Fitting a nanobody to a thioesterase-like domain

A protein surface that mixes nonpolar side chains with charges and exposed backbone poses a chemical problem: a binder has to cover the greasy parts without stranding polar groups away from water. The target here, a fluoroacetyl-CoA-specific thioesterase-like domain-containing protein, presents such a surface, and the binder is a nanobody (VHH) of 123 residues. However plausible they look, all structures and binding outcomes below are computed, not measured.

Target sequence: MAPGLKGQKQTLVCEHNVAGHVGKFSTPSMIQLMEQASSIGVADQLEEGQVSVGIEVNIRHLAAADIGATIVAHAELVEVDRNRLTFNVVAYDADKKIGEGTHKRAIITPRG

Starting nanobody: EVQLLESGGGEVQPGGSLRLSCAASGFTVSTSIMSWYRQAPGKQREWVSTITNDAAIRYAESVKGRFTISRDNAKNTLYLQMSSLRAEDTAVYYCAKLNYNGGVLDLDESPYWGQGTLVTVKP

Modelled complex:
């Protein structure tokens, strides 16, 4: 597994992923989308039975997004340290960056 | 105490379908990393599928497209929907919880195991 792997995931802003009564895409939902993009980006490079799990988020939520927007998160693997993976992550509402930061995941190999 | 109880196994004709259930107690399925494994007679236990707490899903190549892992958070239950079953799918199926509690170092990767449920696909 080497740096440069990419993943993406999109979601529709709707009543189930907005904050309170304001109707704006929530910070937790944006972070979840970024985690999903990161997990997707490395899934094909995992061995049988391995998974990756999130262990760190360092994210800024830069702008609001309204119900009806399609949000796309992009992740790029930038560092591999043993079983630890570091991603640059970004989320967009069309051409507008609404969030960015880093995310770390650990590869887990279940043994029985 | 972590407990896992599999059910839904049985005998089925080739091409048939079964849904396995794993009722969990002592922990929350939706915040855990949950897997299905199987062990055919005379073989080592092999990985089938995993769903993570952030809903990432993986399948073994031998079952991809035929099996679907899912969970019901209200019932604290993990499922495996099996379709297009083949003779090589005959095995005892085990539900597993990965012993990972969100720590960043020195992870204990040994799963907790259920007792298993037998699936038999007739010739």
């Amino acid at each position: 597994m080497a740096p440069g792997l990419k993943g993406q995931k999109q979601t529709l802003v709707c009543e189930h992923n907005v904050a309170g009564h304001v109707g704006k895409f929530s910070t937790p939902s944006m972070i979840q989308l970024m985690e999903q993009a990161s997990s997707i980006g490395v899934a094909d490079q995992l061995e049988e039975g391995q998974v990756s799990v999130g262990i760190e988020v360092n994210i800024r939520h830069l702008a609001a997004a309204d119900i009806g927007a399609t949000i796309v998160a992009h992740a790029e693997l930038v560092e591999v340290d043993r079983n630890r993976l570091t991603f640059n992550v970004v989320a967009y509402d069309a051409d507008k960056k609404i969030g960015e930061g880093t995310h770390k995941r650990a590869i887990i190999t279940p043994r029985g | 105490e972590v407990q896992l109880l599999e059910s839904g196994g049985g005998e089925v004709q080739p091409g048939g379908s079964l849904r396995l259930s794993c009722a969990a107690s002592g922990f929350t399925v939706s915040t855990s990393i949950m897997s299905w494994y199987r062990q055919a007679p005379g073989k080592q236990r092999e990985w089938v599928s995993t769903i993570t707490n952030d809903a990432a899903i993986r399948y073994a190549e031998s079952v991809k497209g035929r099996f679907t892992i899912s969970r019901d958070n209200a019932k604290n239950t993990l499922y495996l929907q099996m379709s297009s079953l083949r003779a090589e799918d005959t095995a005892v199926y085990y539900c597993a919880k990965l012993n990972y509690n969100g720590g960043v170092l020195d992870l204990d990767e040994s799963p907790y195991w259920g007792q298993g449920t037998l699936v038999t696909v007739k010739p």

Residues are numbered sequentially along each chain, not by an antibody scheme, and CDR1 to CDR3 are the nanobody's variable loops. Each round mutates the baseline, meaning the best design so far, and is compared with it. The first baseline is the starting nanobody, which cannot be placed reliably on the target.

1. Does p.Asp54Ser, in CDR2, give the binder better predicted affinity than the baseline has? No, poorer affinity. Serine shortens the side chain and removes a negative charge. Neither version has a dependable binding geometry, so the loss cannot be traced to a contact. The binder keeps Asp54.

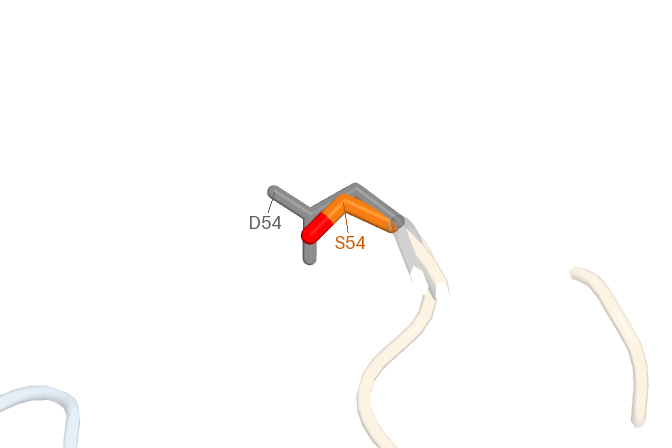
The p.Asp54Ser site, with the old side chain in gray overlaid on the new in orange; target residues, blue in the close-ups, are too distant to appear. Dashes in these pictures mark polar contacts in a single prediction; only those that persist from model to model count as bonds in the text.

2. Is the CDR3 variant p.Glu109Gln predicted to bind more tightly than the baseline? No, binding is essentially unchanged. Glutamine has the reach of glutamate without its charge, which suggests that this charge matters little here, although the placement remains uncertain. The binder keeps Glu109.

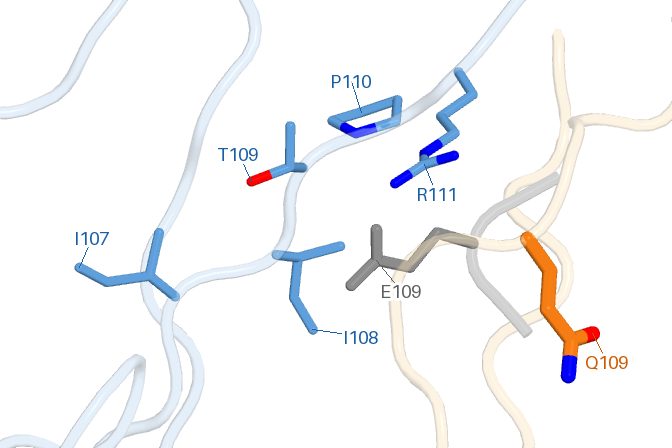
p.Glu109Gln beside the target stretch from Ile107 to Arg111.

3. Suppose a binder must be at least as good as the baseline. Is p.Ile33Glu predicted to clear that bar? No, it falls short. A nonpolar CDR1 side chain becomes a carboxylate, which would be costly to bury, but no trustworthy complex is available to confirm that explanation. Isoleucine stays.

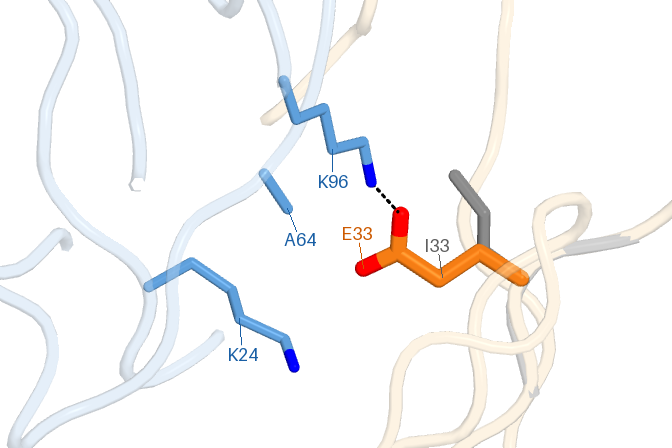
Overlay for p.Ile33Glu, with target Lys24, Ala64 and Lys96.

4. Is p.Tyr100Gln, in CDR3, expected to enhance or reduce affinity? It is expected to reduce it. Glutamine can still form hydrogen bonds but lacks the broad aromatic face of tyrosine. With the contacts unresolved, lost packing is only a possible cause. Tyrosine stays.

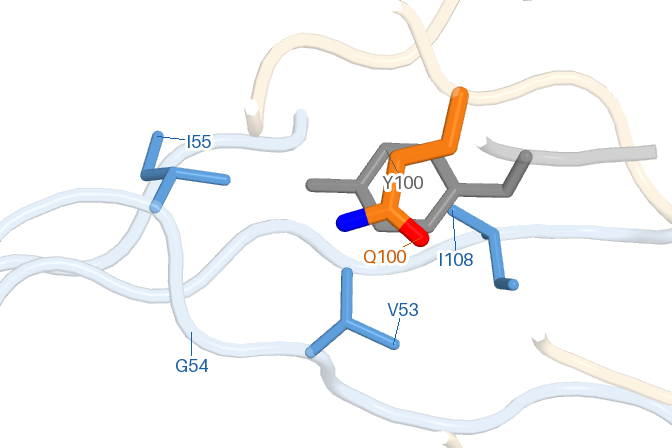
p.Tyr100Gln with target Val53, Gly54, Ile55 and Ile108.

5. What is the predicted binding consequence of p.Leu98Phe? None. This CDR3 position seems to accept a larger hydrophobic group without profiting from it. The nanobody still has no settled orientation on the target, and the baseline retains leucine.

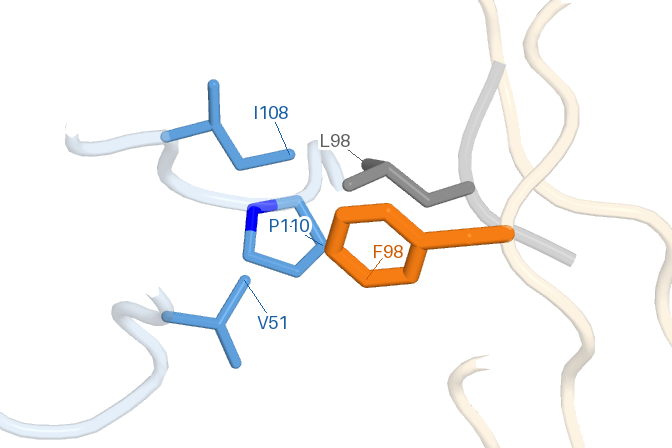
p.Leu98Phe with target Val51, Ile108 and Pro110.

6. Should p.Arg58Leu count as a predicted gain-of-binding variant? No, it loses binding. Leucine takes away a positive charge and the hydrogen-bond donors of this CDR2 side chain. Their partners cannot be identified from such uncertain models, and arginine is retained.

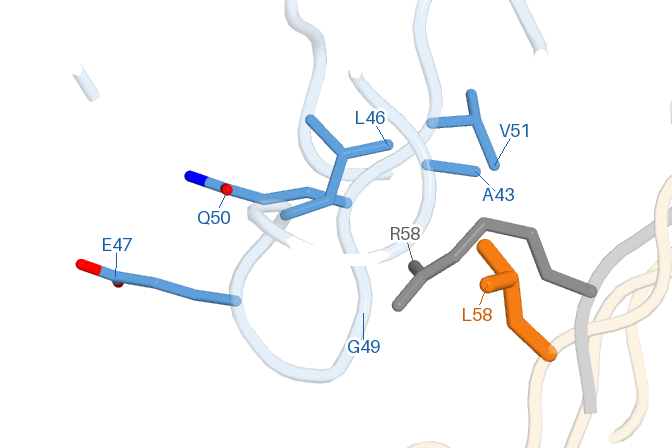
p.Arg58Leu with target residues including Ala43, Leu46, Glu47 and Gln50.

7. Does p.Thr52Met improve on the baseline's computed affinity? No, affinity is poorer. A short, branched, polar CDR2 residue gives way to a long, flexible one. That might crowd the interface or disturb the loop, but neither version docks convincingly enough to tell. Threonine stays.

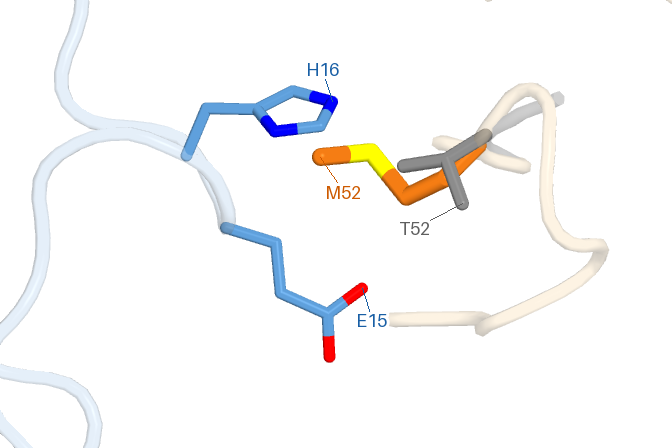
Overlay for p.Thr52Met, with target Glu15 and His16.

8. Is the p.Thr50Val variant modelled as binding more tightly than the baseline? No; binding is weaker. The swap nearly preserves the shape of this CDR2 residue while replacing a hydroxyl with a methyl. The hydroxyl may therefore be useful, though no reliable contact shows how. The mutation is dropped.

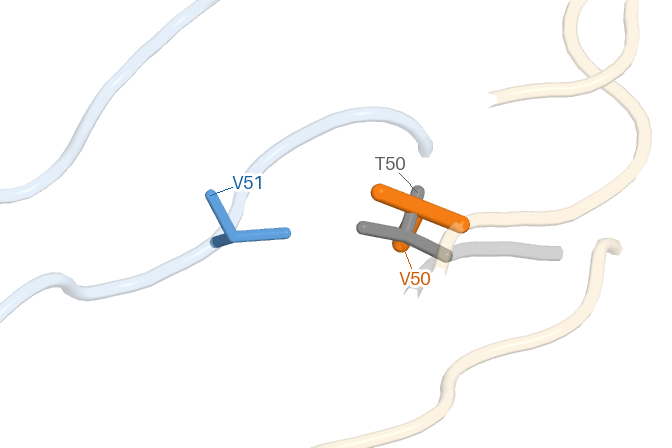
p.Thr50Val beside target Val51.

9. Is p.Tyr100Thr/p.Glu109Lys predicted to be at least as good as the baseline? No, it falls short. CDR3 loses an aromatic ring and undergoes a charge reversal at once. The two effects cannot be separated, the binding geometry is still unclear, and neither mutation is kept.

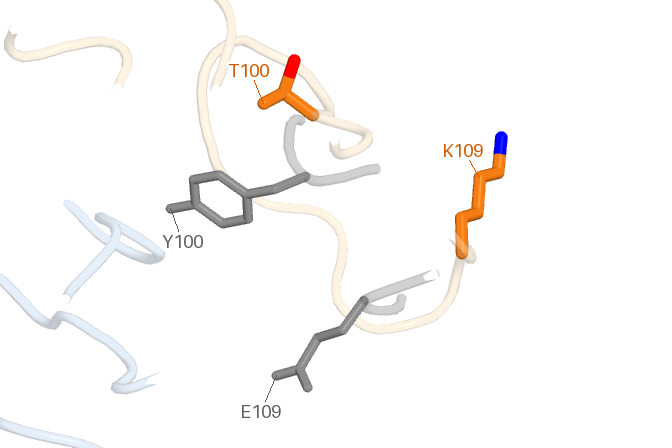
Overlay for p.Tyr100Thr/p.Glu109Lys, with no target residue near enough to draw.

10. Is p.Thr31Asp/p.Tyr100Thr expected to enhance or reduce affinity? It is expected to reduce it, and both mutations are dropped. Again there are no dependable contacts. Every variant so far that lacks binder Tyr100 fares worse, which hints that the ring is useful, although the new CDR1 charge may also contribute here.

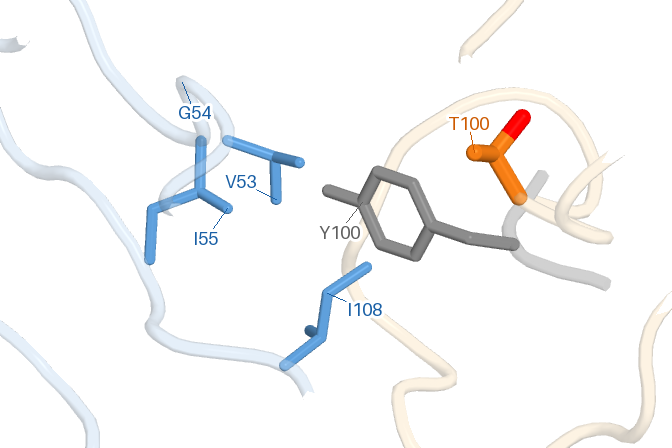
The p.Tyr100Thr mutation with target Val53, Gly54, Ile55 and Ile108.

11. Which verdict describes the predicted effect of p.Ser110Gln on binding? Improvement. The nanobody now takes up a credible position, with its CDR3 Gln110 lying against Arg111 in a target loop. The longer side chain may help by reaching that loop, though there are no reliable serine contacts for comparison. This variant becomes the baseline.

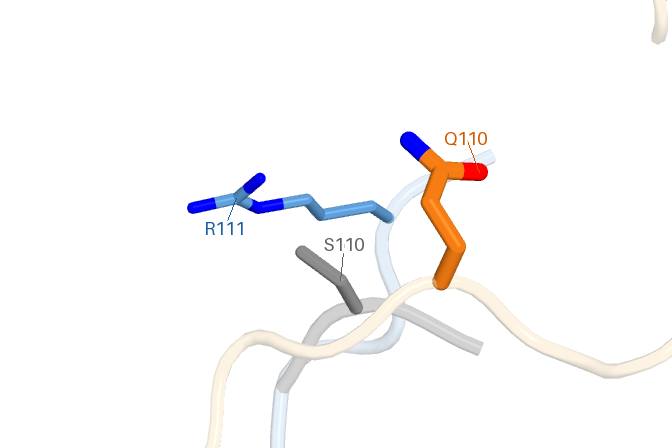
p.Ser110Gln beside target Arg111.

12. Do the predictions make p.Ala56Ile a gain-of-binding variant? Yes, it gains binding. In CDR2, alanine only grazes Ser39 and Ala43 on a target helix, whereas isoleucine rests against Ser39 and Ile40. The added nonpolar surface probably fits the helix better, outweighing the lost contact between binder Ala55 and target Gln36. Ile56 is carried forward.

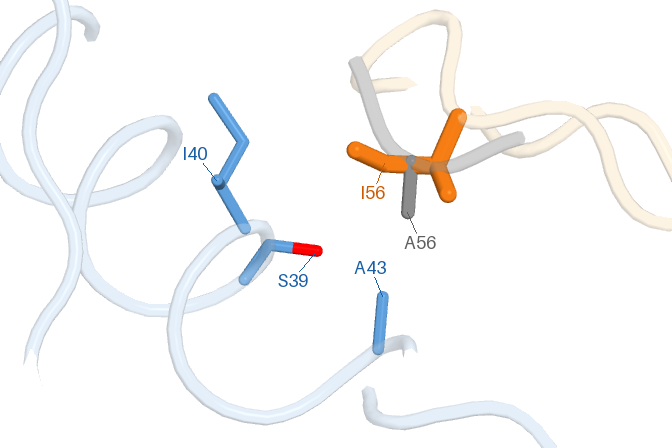
p.Ala56Ile with target Ser39, Ile40 and Ala43.

13. Does p.Ile56Phe/p.Val104Trp give better predicted affinity than the baseline has? No, poorer affinity. Binder Phe56 still meets target Ser39 but loses Ile40, and binder Asp54 loses its hydrogen bond to Ser39. In CDR3, Trp104 contacts target Arg84 as valine does. New packing appears, from binder Ile33 to target Val53 and from binder Thr50 and Thr52 to target Val51, but evidently does not compensate. Phenylalanine may be too bulky for the helix, although the pair does not isolate it. Neither mutation is kept.

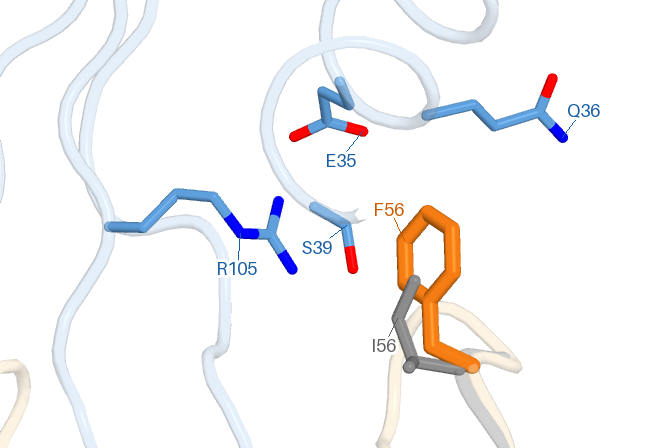
Overlay for p.Ile56Phe, with target Glu35, Gln36, Ser39 and Arg105.

14. Is the CDR3 variant p.Pro111Leu computed to bind more tightly than the baseline? Yes, it binds more tightly. The binder's proline contacts target Arg111; leucine also covers target Pro110 and forms a backbone-to-backbone hydrogen bond with Arg111. Unlike proline, leucine has an amide hydrogen and a less constrained backbone, which plausibly lets the chains pair. The gain comes despite lost hydrogen bonds from binder Asp54 and Glu61 to target Ser39 and Glu48, respectively, and lost packing of binder Leu107 on target Ile108. Leu111 joins the baseline.

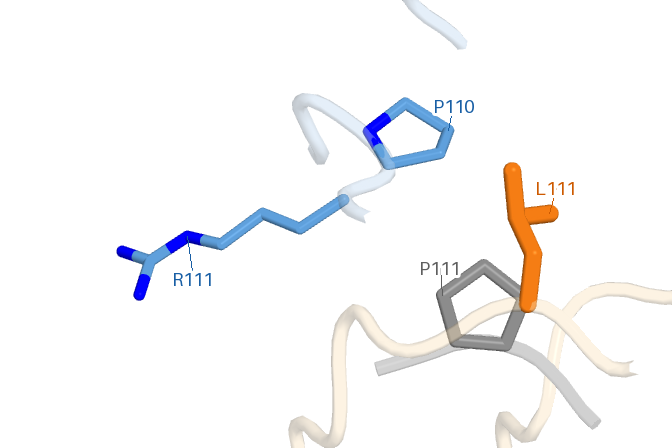
p.Pro111Leu with target Pro110 and Arg111.

15. If the baseline's predicted binding sets the bar, does p.Glu109Trp reach it? Yes, it roughly matches it. Tryptophan gives up glutamate's salt bridge to target Arg111, keeps the backbone hydrogen bond to that residue, and covers target Val53 as well as Ile108. Binder Asp54 gains contact with target Gln36 and Ser39, and binder Glu61 regains its backbone hydrogen bond to Glu48. However, binder Leu98 and Tyr100 both lose Ile108, and Tyr100 loses Val53. The large ring seems to take over surface that its neighbours already cover. Glu109 stays.

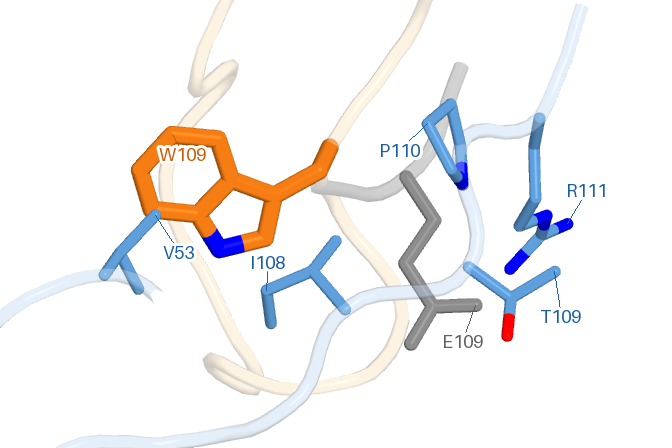
p.Glu109Trp with target Val53 and the stretch from Ile108 to Arg111.

16. Is p.Ile56His expected to enhance or reduce affinity? It is expected to reduce it. Where isoleucine sits against target Ser39 and Ile40, histidine finds no lasting contact, and the nanobody binds in a different orientation. A flat, polar ring appears to suit this helical patch less well than a branched hydrocarbon. The baseline keeps isoleucine.

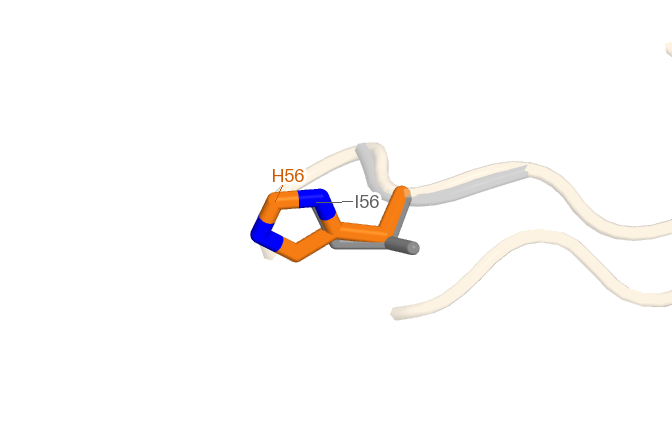
Overlay for p.Ile56His, with no target residue close enough to show.

17. What is the computed binding consequence of p.Glu109Asn/p.Gln110Ser? Improvement. Binder Asn109 gives up glutamate's packing on target Ile108 and its salt bridge to Arg111. It instead hydrogen-bonds to the backbone of target Thr109 and lies against Arg111, preserving the backbone pairing there. Binder Gln110 only brushes target Arg111 and Gly112 in this baseline, and the restored serine only brushes Arg111. The contacts point to the short amide at 109, but the paired change cannot prove it responsible. Both mutations are carried forward.

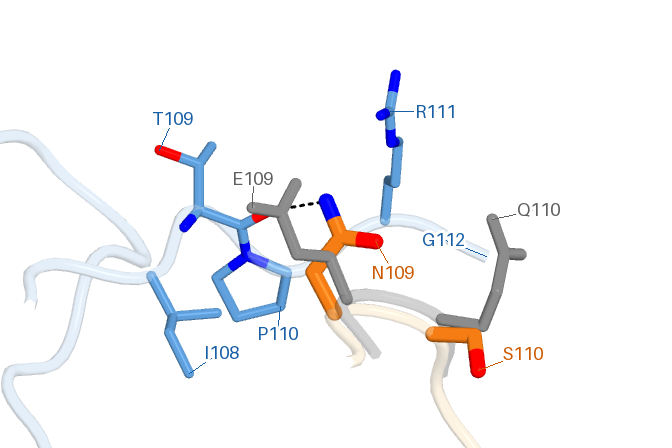
p.Glu109Asn/p.Gln110Ser along the target stretch from Ile108 to Gly112.

18. Should p.Ile56Val be considered a predicted gain-of-binding variant? Yes, it gains binding. Valine retains isoleucine's contacts with target Ser39 and Ile40 and adds Ala43, while binder Asp54 now presses on Ser39. Being one carbon smaller but still branched, valine may let CDR2 settle closer to the helix. Val56 enters the baseline.

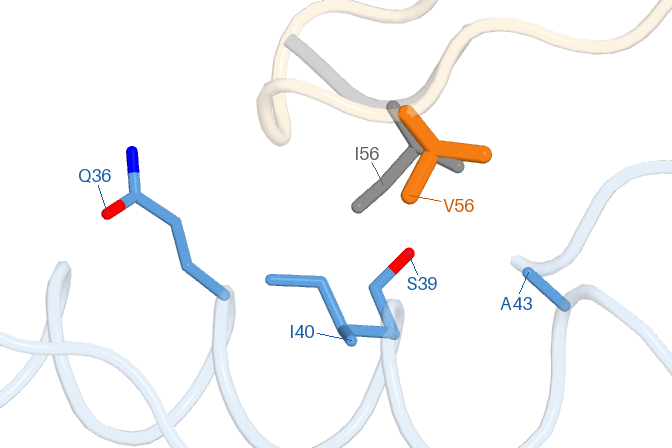
p.Ile56Val with target Gln36, Ser39, Ile40 and Ala43.

19. Does p.Asp54Gln give better modelled affinity than the baseline has? No, poorer affinity. Binder Asp54 lies against target Glu35 and Ser39 and forms a salt bridge with Arg105, whereas glutamine contacts only Gln36. Binder Val56 also loses target Ile40 and Ala43, and binder Glu61 loses its backbone hydrogen bond to Glu48. Removing the charge should ease repulsion from Glu35, but the salt bridge and the fit of the loop appear to matter more. Aspartate stays.

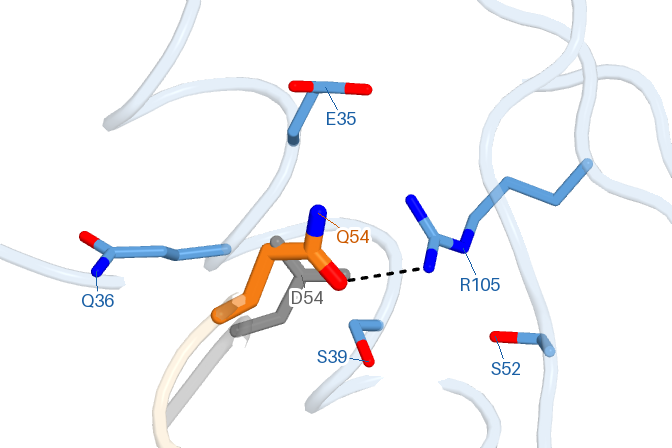
p.Asp54Gln with target Glu35, Gln36, Ser39, Ser52 and Arg105.

The highest-ranked design in the series is the round 18 variant, which differs from the start by p.Ala56Val/p.Glu109Asn/p.Pro111Leu. Its predicted binding is far better than that of the starting nanobody, and its interface is modelled with confidence.

Final nanobody: EVQLLESGGGEVQPGGSLRLSCAASGFTVSTSIMSWYRQAPGKQREWVSTITNDAVIRYAESVKGRFTISRDNAKNTLYLQMSSLRAEDTAVYYCAKLNYNGGVLDLDNSLYWGQGTLVTVKP

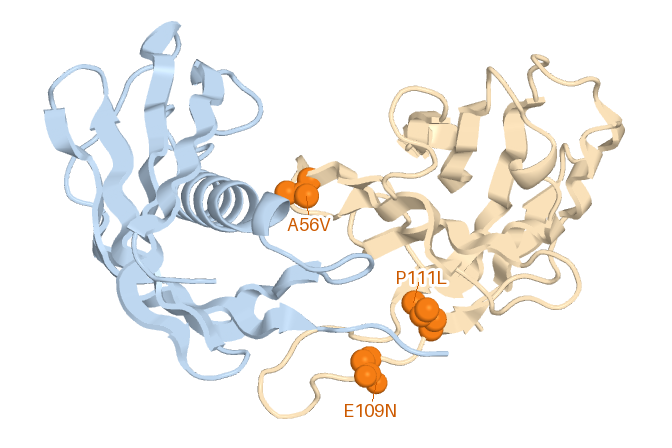
The whole final complex, with the target in pale blue, the binder in pale orange and the side chains that differ from the start as orange spheres.

Against the target helix, the predictions favor a compact, branched, nonpolar residue at binder position 56, with valine the best of those tried. They favor keeping the charged residues on either side. Asp54 pairs with target Arg105, and Arg58 hydrogen-bonds to the backbone of target Ala43, Leu46, Glu47 and Gln50.

Along the target loop from Thr109 to Gly112, the predictions favor a CDR3 that can pair backbone with backbone, using leucine at binder position 111 and asparagine at 109 alongside serine at 110. The target strands call for hydrophobic cover: binder Ile33 on Val51, Tyr100 on Val53 and Ile108, Leu98 on Ile108, Val104 on Ile55 and Leu107 on Ala106. The nanobody framework extends the interface, with Trp47 and Glu61 at target Glu48 and Trp113 at Gly112.

The predictions argue against a charge at binder position 33, proline at 111, histidine and possibly other rings at 56, and the loss of Asp54, Arg58 or Tyr100. They also prefer threonine to valine at 50 and to methionine at 52, for reasons the contacts leave open. Extra aromatic bulk at 98 or 109 brings no expected gain, so a close fit looks more useful on this target than a larger side chain.